# Designing a nanobody against the ADGRV1 Calx-beta domain

The target is a Calx-beta domain from human adhesion G-protein coupled receptor V1 (ADGRV1). Its site combines strand residues with loops bearing aromatic and acidic side chains. All structures and binding effects here are model predictions, not experimental findings.

Target sequence: QLIIIANDDAFGTLQLSAPIVRVAENHVGPIINVTRTGGAFADVSVKFKAVPITAIAGEDYSIASSDVVLLEGETSKAVPIYVINDIYPELEESFLVQLM

Starting nanobody: QVQLVESGGGLVQAGGSLRLSCAASGRTISTYNVGWFRQAPGKEREFVAAISGSRGSTYYADSVKGRFTISRDNAKNTVYLQMNSLKPEDTAVYYCAAGPLLILSTNPRSYYDYWGQGTQVTVSS

Here is the predicted structure of the unmutated complex.
């Protein structure tokens, strides 16, 4: 069997687990994952950023690291962004997560 | 900063064996992912085999499974490709490539940072 293009698929492809996630302001734990499809060869890393829309970093959400590392064989890993529960729950607040 | 030099190629009859070496200098590649690729005239470069830097896991193209074995000797800073039961279809220039931890991105990029010059393997019928 001949492979016509370079076989990069052993490492897999990374993407966010969902395009939109809605969580309560008192949610505990991770809110979105990076998923790895098409291969799980070797450890891989991806950088991400959180872009505020109406939510404020450090007040409405926190970021533990700017990297997501998936070990060899892992197909899913939590993005280390966590909701901060505040006492003023008047408005929905939002931010964007982007893989870089 | 890492230089890779392939050796061990040559002319061999079908059914024969060769062992290719990929010797690294400049830095130790014991934790690098290392892959072998090959390119026949008029064809695109194709993946042959890889060994991960993390756990030493191996992965092979279907066309070579059971015939080729990739291995690593960290004391010699060298990766090998043992090629058995060679076929005329295996005729190509063989390249080794190495890269540290792969940082994936949304833009296309090479999965390996360093490439050797290649070594010719010719399998006669």

Numbering runs sequentially along each chain, without an antibody numbering scheme. Initially, the nanobody's CDR2 loop faces target F41 and E72, while its CDR3 loop lies along target F11, V44 and S45. Every mutation is in the nanobody, and each design is built on and compared with the running best, beginning with the starting sequence.

## The CDR3 and CDR2 contacts

Q: Should I expect L to I at position 101 and L to V at position 102 to leave binding intact, or change it?

A: Change it for the better, the model predicts, and both mutations carry forward. In CDR3, I101 keeps leucine's contact with target D43 and adds V44. V102 gives up target V44 but still meets F11 and makes a backbone hydrogen bond to S45. Both new residues are beta-branched, which may suit this strand-like pairing.

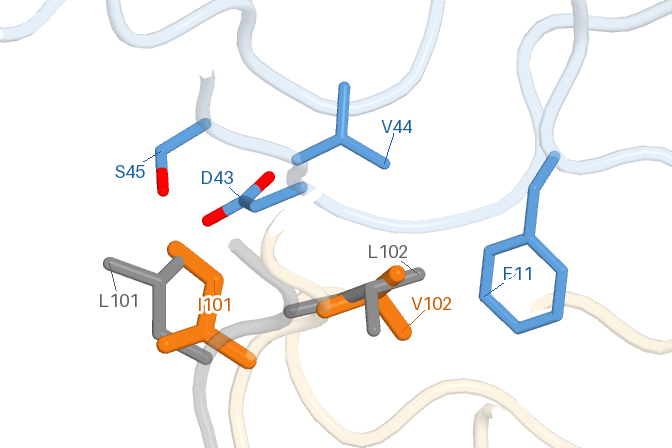
L to I at position 101 and L to V at position 102 near target F11, D43, V44 and S45, with old side chains gray, new ones orange and target residues blue. Throughout, dashed lines are the polar contacts of just the one model drawn; the description keeps to bonds found in a majority of the models.

Q: Are S to T at position 54, S to R at position 110 and Y to R at position 111 harmful or helpful?

A: Harmful, the prediction suggests. Beforehand, the nanobody's S54 hydrogen-bonds to target E72, S110 has no steady partner, and Y111 rests against target N7 and F11. The variant cannot be placed confidently. Trading an aromatic ring for a charge beside F11 may be costly, but the mutations are not separated.

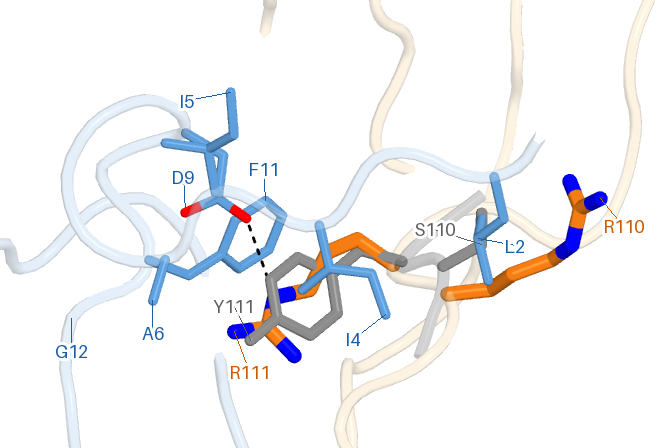
S to R at position 110 and Y to R at position 111 near target I5, D9 and F11.

Q: Can you tell me whether binding gets worse or better with L to I at position 104 and T to G at position 106?

A: Worse, by the model's estimate. In CDR3, L104 nestles against target L14 and V44 and bonds backbone to backbone with S45, while T106 does likewise with target M100. No reliable pose emerges afterward. Isoleucine's different shape or glycine's flexibility could unsettle this stretch.

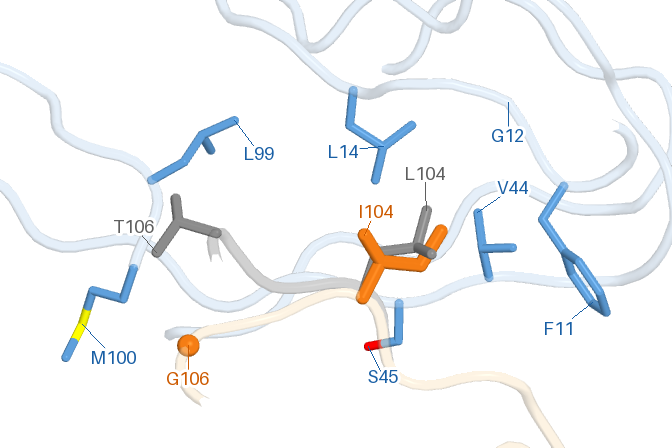
L to I at position 104 and T to G at position 106 near target L14, V44, S45 and M100.

## Position 52 in CDR2

Q: Should I expect S to A at position 52 to leave binding intact, or change it?

A: Change it, much for the worse in the prediction. The nanobody's S52 sits against target F41 and A42 and hydrogen-bonds to E72. With alanine, the pose becomes uncertain. Since only a hydroxyl is removed, that hydrogen bond probably matters.

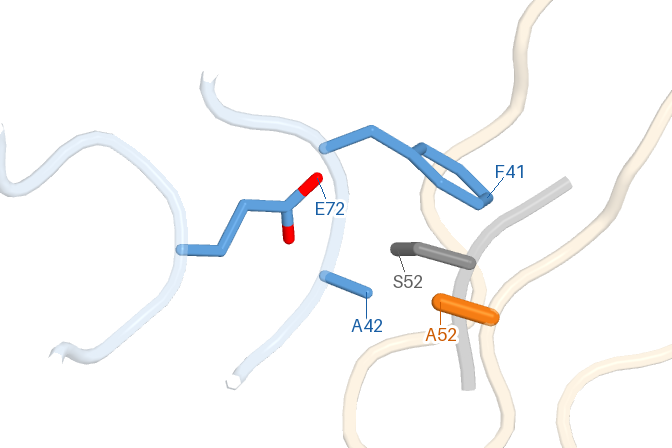
S to A at position 52 beside target F41, A42 and E72.

Q: Is S to R at position 52 harmful or helpful?

A: Very harmful, according to the model, which finds no convincing placement. Arginine could in principle pair with target E72, but it is probably too long for serine's space beside F41 and A42. Together with the alanine result, this suggests a need for something both small and polar.

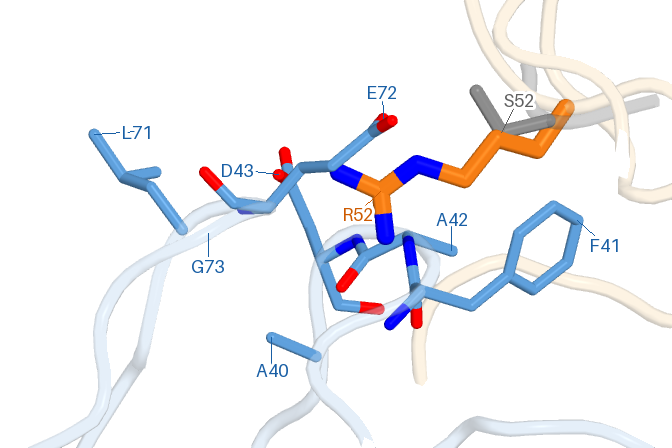
S to R at position 52, laid onto the earlier design's pose, near target F41, A42 and E72.

## Position 104 and the surrounding loops

Q: Does binding get worse or better with L to D at position 104 and T to M at position 106?

A: Worse, as computed, and the pose is unresolved. Aspartate puts a charge where the nanobody's leucine meets hydrophobic target L14 and V44, a likely mismatch. Methionine replaces the threonine whose backbone bonds to target M100, and may share the blame.

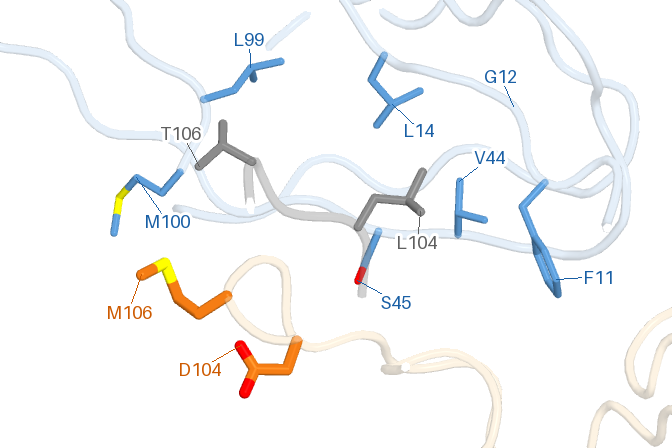
L to D at position 104 and T to M at position 106, laid onto the earlier design's pose, near target L14, V44 and M100.

Q: Should I expect N to W at position 33 and Y to H at position 111 to change binding?

A: Yes, for the worse, the model indicates. N33 in CDR1 only grazes target F11 and A42, and Y111 in CDR3 leans on target N7 and F11. The variant has no dependable pose. Tryptophan might crowd the interface, or the smaller, more polar histidine might cover F11 poorly.

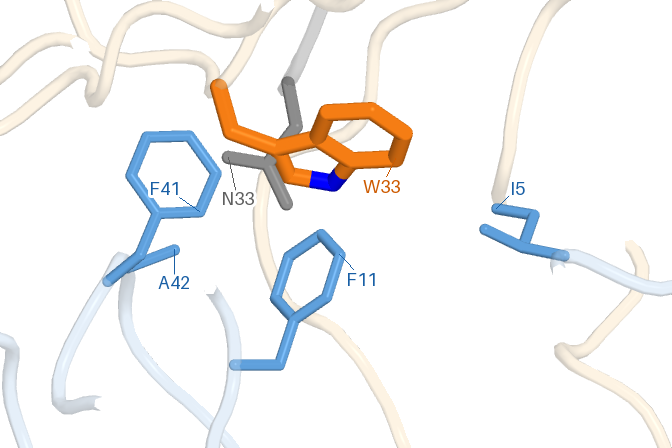
N to W at position 33 near target F11, F41 and A42.

Q: Are A to W at position 50, S to Y at position 57 and L to S at position 104 harmful or helpful?

A: Strongly harmful, by prediction, with no trustworthy pose. In CDR2, large rings replace A50, which touches target F41, and S57, which hydrogen-bonds to target E72. Meanwhile, serine removes most of the hydrophobic side chain facing target L14 and V44. Crowding and lost packing are both plausible causes.

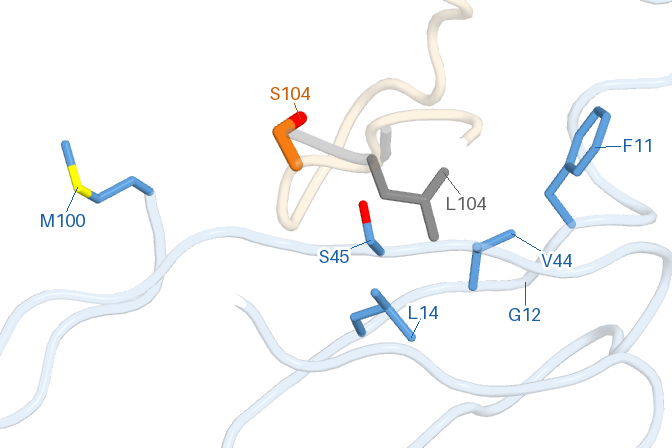
L to S at position 104 near target L14, V44 and S45.

Q: Can you tell me whether binding gets worse or better with S to T at position 57, L to A at position 104 and Y to N at position 112?

A: Much worse, the model expects, and it cannot settle on a pose. Threonine keeps a hydroxyl that could reach target E72, and the nanobody's Y112 merely brushes target F11 beforehand. Alanine's short reach toward target L14 and V44 is therefore a suspect, though it is not tested alone.

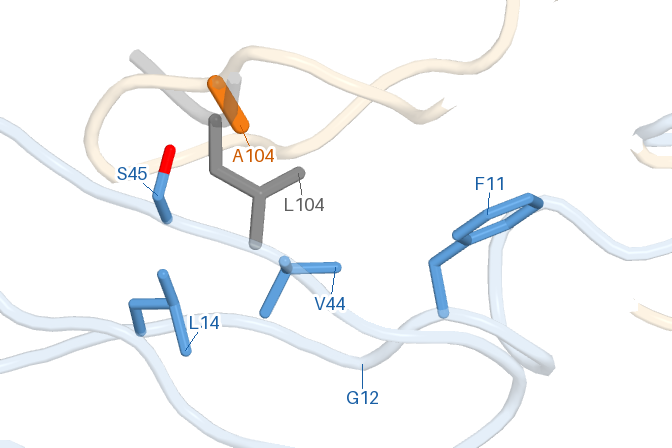
L to A at position 104 near target F11, L14 and V44.

## Beside target S45, D43 and E72

Q: Should I expect I to K at position 103 to leave binding intact, or change it?

A: Change it, much for the better in the model, and this design becomes the running best. Either side chain at this CDR3 position only skims target S45, so direct contacts do not explain the gain.

The pose shifts, however. The nanobody's S57 now meets target F41, and I101 reaches target S45 and V69, while hydrogen bonds from R55 to the target E72 backbone and from T106 to target M100 disappear. Lysine may suit a largely exposed position on a binder facing an acidic target.

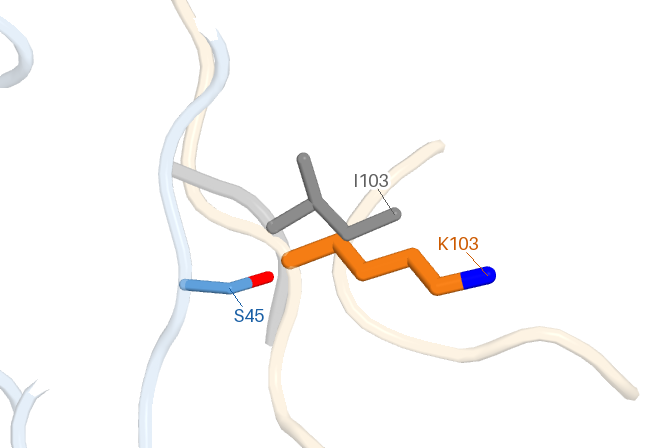
I to K at position 103 beside target S45.

Q: Are S to R at position 54, R to Y at position 55 and P to L at position 108 harmful or helpful?

A: Helpful, the prediction says, and all three carry forward. In CDR2, position 54 trades its hydrogen bond to target E72 for a salt bridge with D43 and contact with L71. Y55 lies against target E72, as arginine did. In CDR3, L108 lightly touches target I5 where proline had no steady contact, and V102 loses a contact it had regained with target V44. The salt bridge is an appealing explanation, but is not isolated.

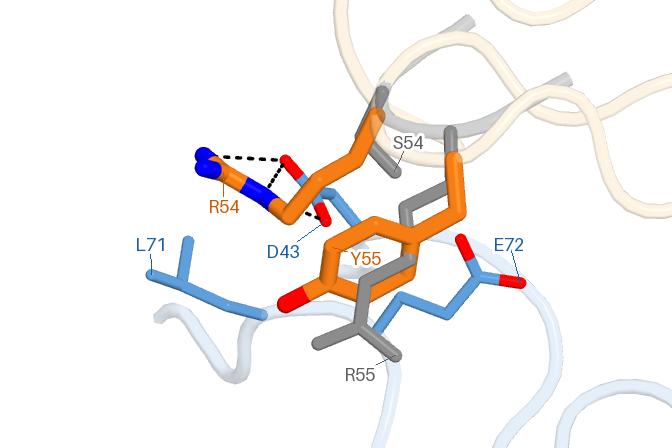
S to R at position 54 and R to Y at position 55 near target D43, L71 and E72.

## CDR3 along the target strand

Q: Does binding get worse or better with L to E at position 104?

A: Far worse, as modelled. The nanobody's L104 now sits among target F11, L14 and V44, with its backbone bonded to S45. Glutamate leaves no credible pose, probably because burying a charge in this hydrophobic patch is costly.

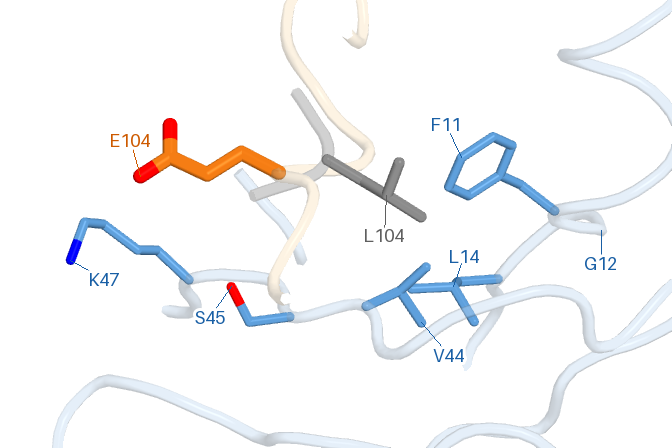
L to E at position 104 near target F11, L14, V44 and S45.

Q: Should I expect V to W at position 102 to leave binding intact, or change it?

A: Change it, greatly for the worse by prediction. The nanobody's V102 touches target F11 while its backbone hydrogen-bonds to D43 and S45. The tryptophan variant cannot be positioned with confidence, perhaps because its bulk holds the backbones apart.

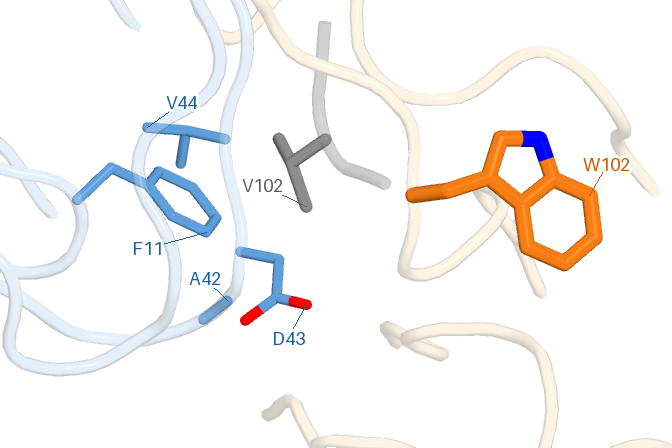
V to W at position 102, laid onto the earlier design's pose, near target F11, A42, D43 and V44.

Q: Are R to S at position 54 and I to W at position 101 harmful or helpful?

A: Very harmful, the model suggests. Serine recovers the hydrogen bond to target E72 but forfeits the D43 salt bridge and L71 contact. Tryptophan keeps target D43, S45 and V69 but misses V44. The nanobody's S52 also loses target A42, and L104 loses target F11. Lost charge pairing and added bulk could both contribute.

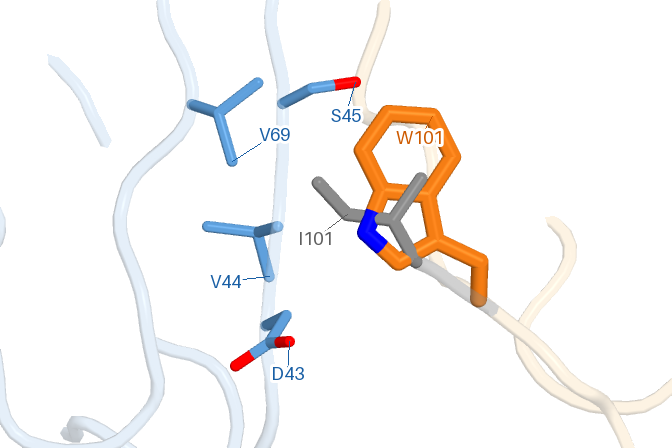
I to W at position 101 near target D43, V44, S45 and V69.

Q: Can you tell me whether binding gets worse or better with V to L at position 102?

A: Worse, the model estimates. Restoring leucine preserves the target F11 contact and backbone bonds and adds target A42 and V44. Yet the nanobody's I101 loses target V69, and L104 loses target F11. As with tryptophan, extra size seems unwelcome, here apparently disturbing the neighbors' fit.

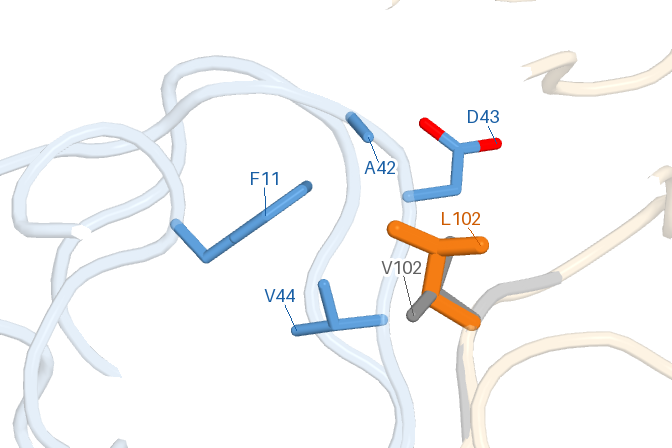
V to L at position 102 near target F11, A42, D43 and V44.

## Around target F41, D43 and L14

Q: Should I expect Y to F at position 59 to leave binding intact, or change it?

A: Leave it about intact, the model predicts, so the running best keeps tyrosine. Both rings at this CDR2 position rest against target A10 and F41, suggesting that the hydroxyl contributes little.

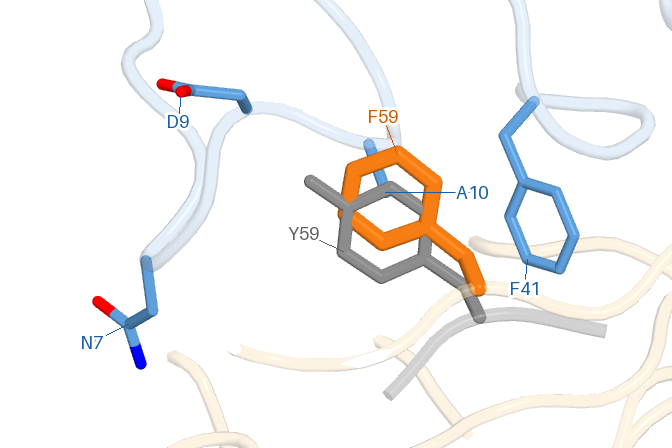
Y to F at position 59 near target A10 and F41.

Q: Are R to Q at position 54 and L to I at position 104 harmful or helpful?

A: Markedly harmful, as computed. Neutral glutamine loses the salt bridge and the target L71 contact, only grazing D43 and E72. Isoleucine retains target F11, L14 and V44 and the S45 backbone bond, and the nanobody's T106 regains its bond to target M100. The contacts point toward position 54, although isoleucine also appears in an earlier design that fares worse and cannot be cleared.

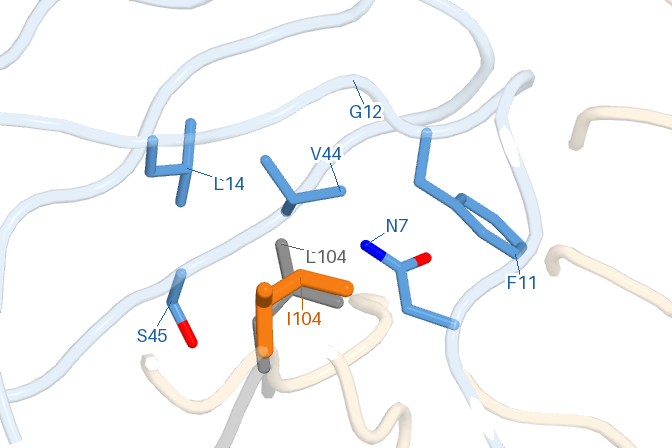
L to I at position 104 near target F11, L14, V44 and S45.

## The whole interface

The best design overall carries R54, Y55, I101, V102, K103 and L108. It is predicted to bind far better than the start, with moderate confidence in its interface.

Final nanobody: QVQLVESGGGLVQAGGSLRLSCAASGRTISTYNVGWFRQAPGKEREFVAAISGRYGSTYYADSVKGRFTISRDNAKNTVYLQMNSLKPEDTAVYYCAAGPIVKLSTNLRSYYDYWGQGTQVTVSS

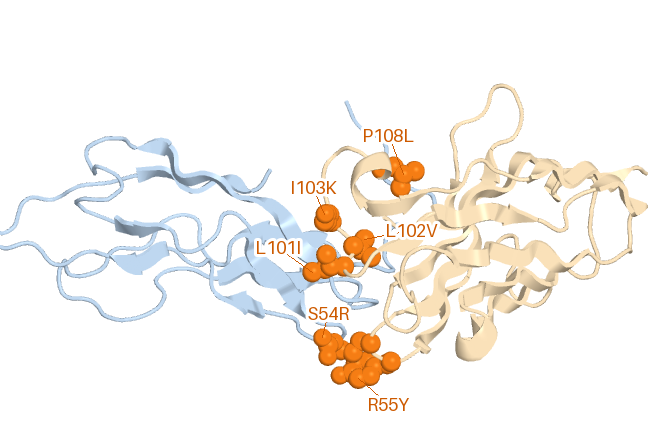
The final complex, with the target pale blue, the nanobody pale orange and side chains that differ from the start as orange spheres.

In CDR3, the predictions favor backbone pairing with target D43 and S45, supported by well-fitted hydrophobic side chains: isoleucine at 101, compact valine at 102, and leucine at 104 against target F11, L14 and V44. They strongly prefer lysine to isoleucine at 103, despite its slight contact. Y111 helps cover target F11.

In CDR2, they favor serine at 52 bonding to target E72 and, on evidence from combined mutations, arginine at 54 pairing with target D43. Small A50 and S57 sit against target F41, Y55 lies against target E72, and either tyrosine or phenylalanine serves at 59.

The predictions argue against removing the hydroxyl or adding a long side chain at 52, enlarging 102, and placing an acid at 104. Less conclusively, they discourage shrinking 104, tryptophan at 101 and giving up the positive charge at 54.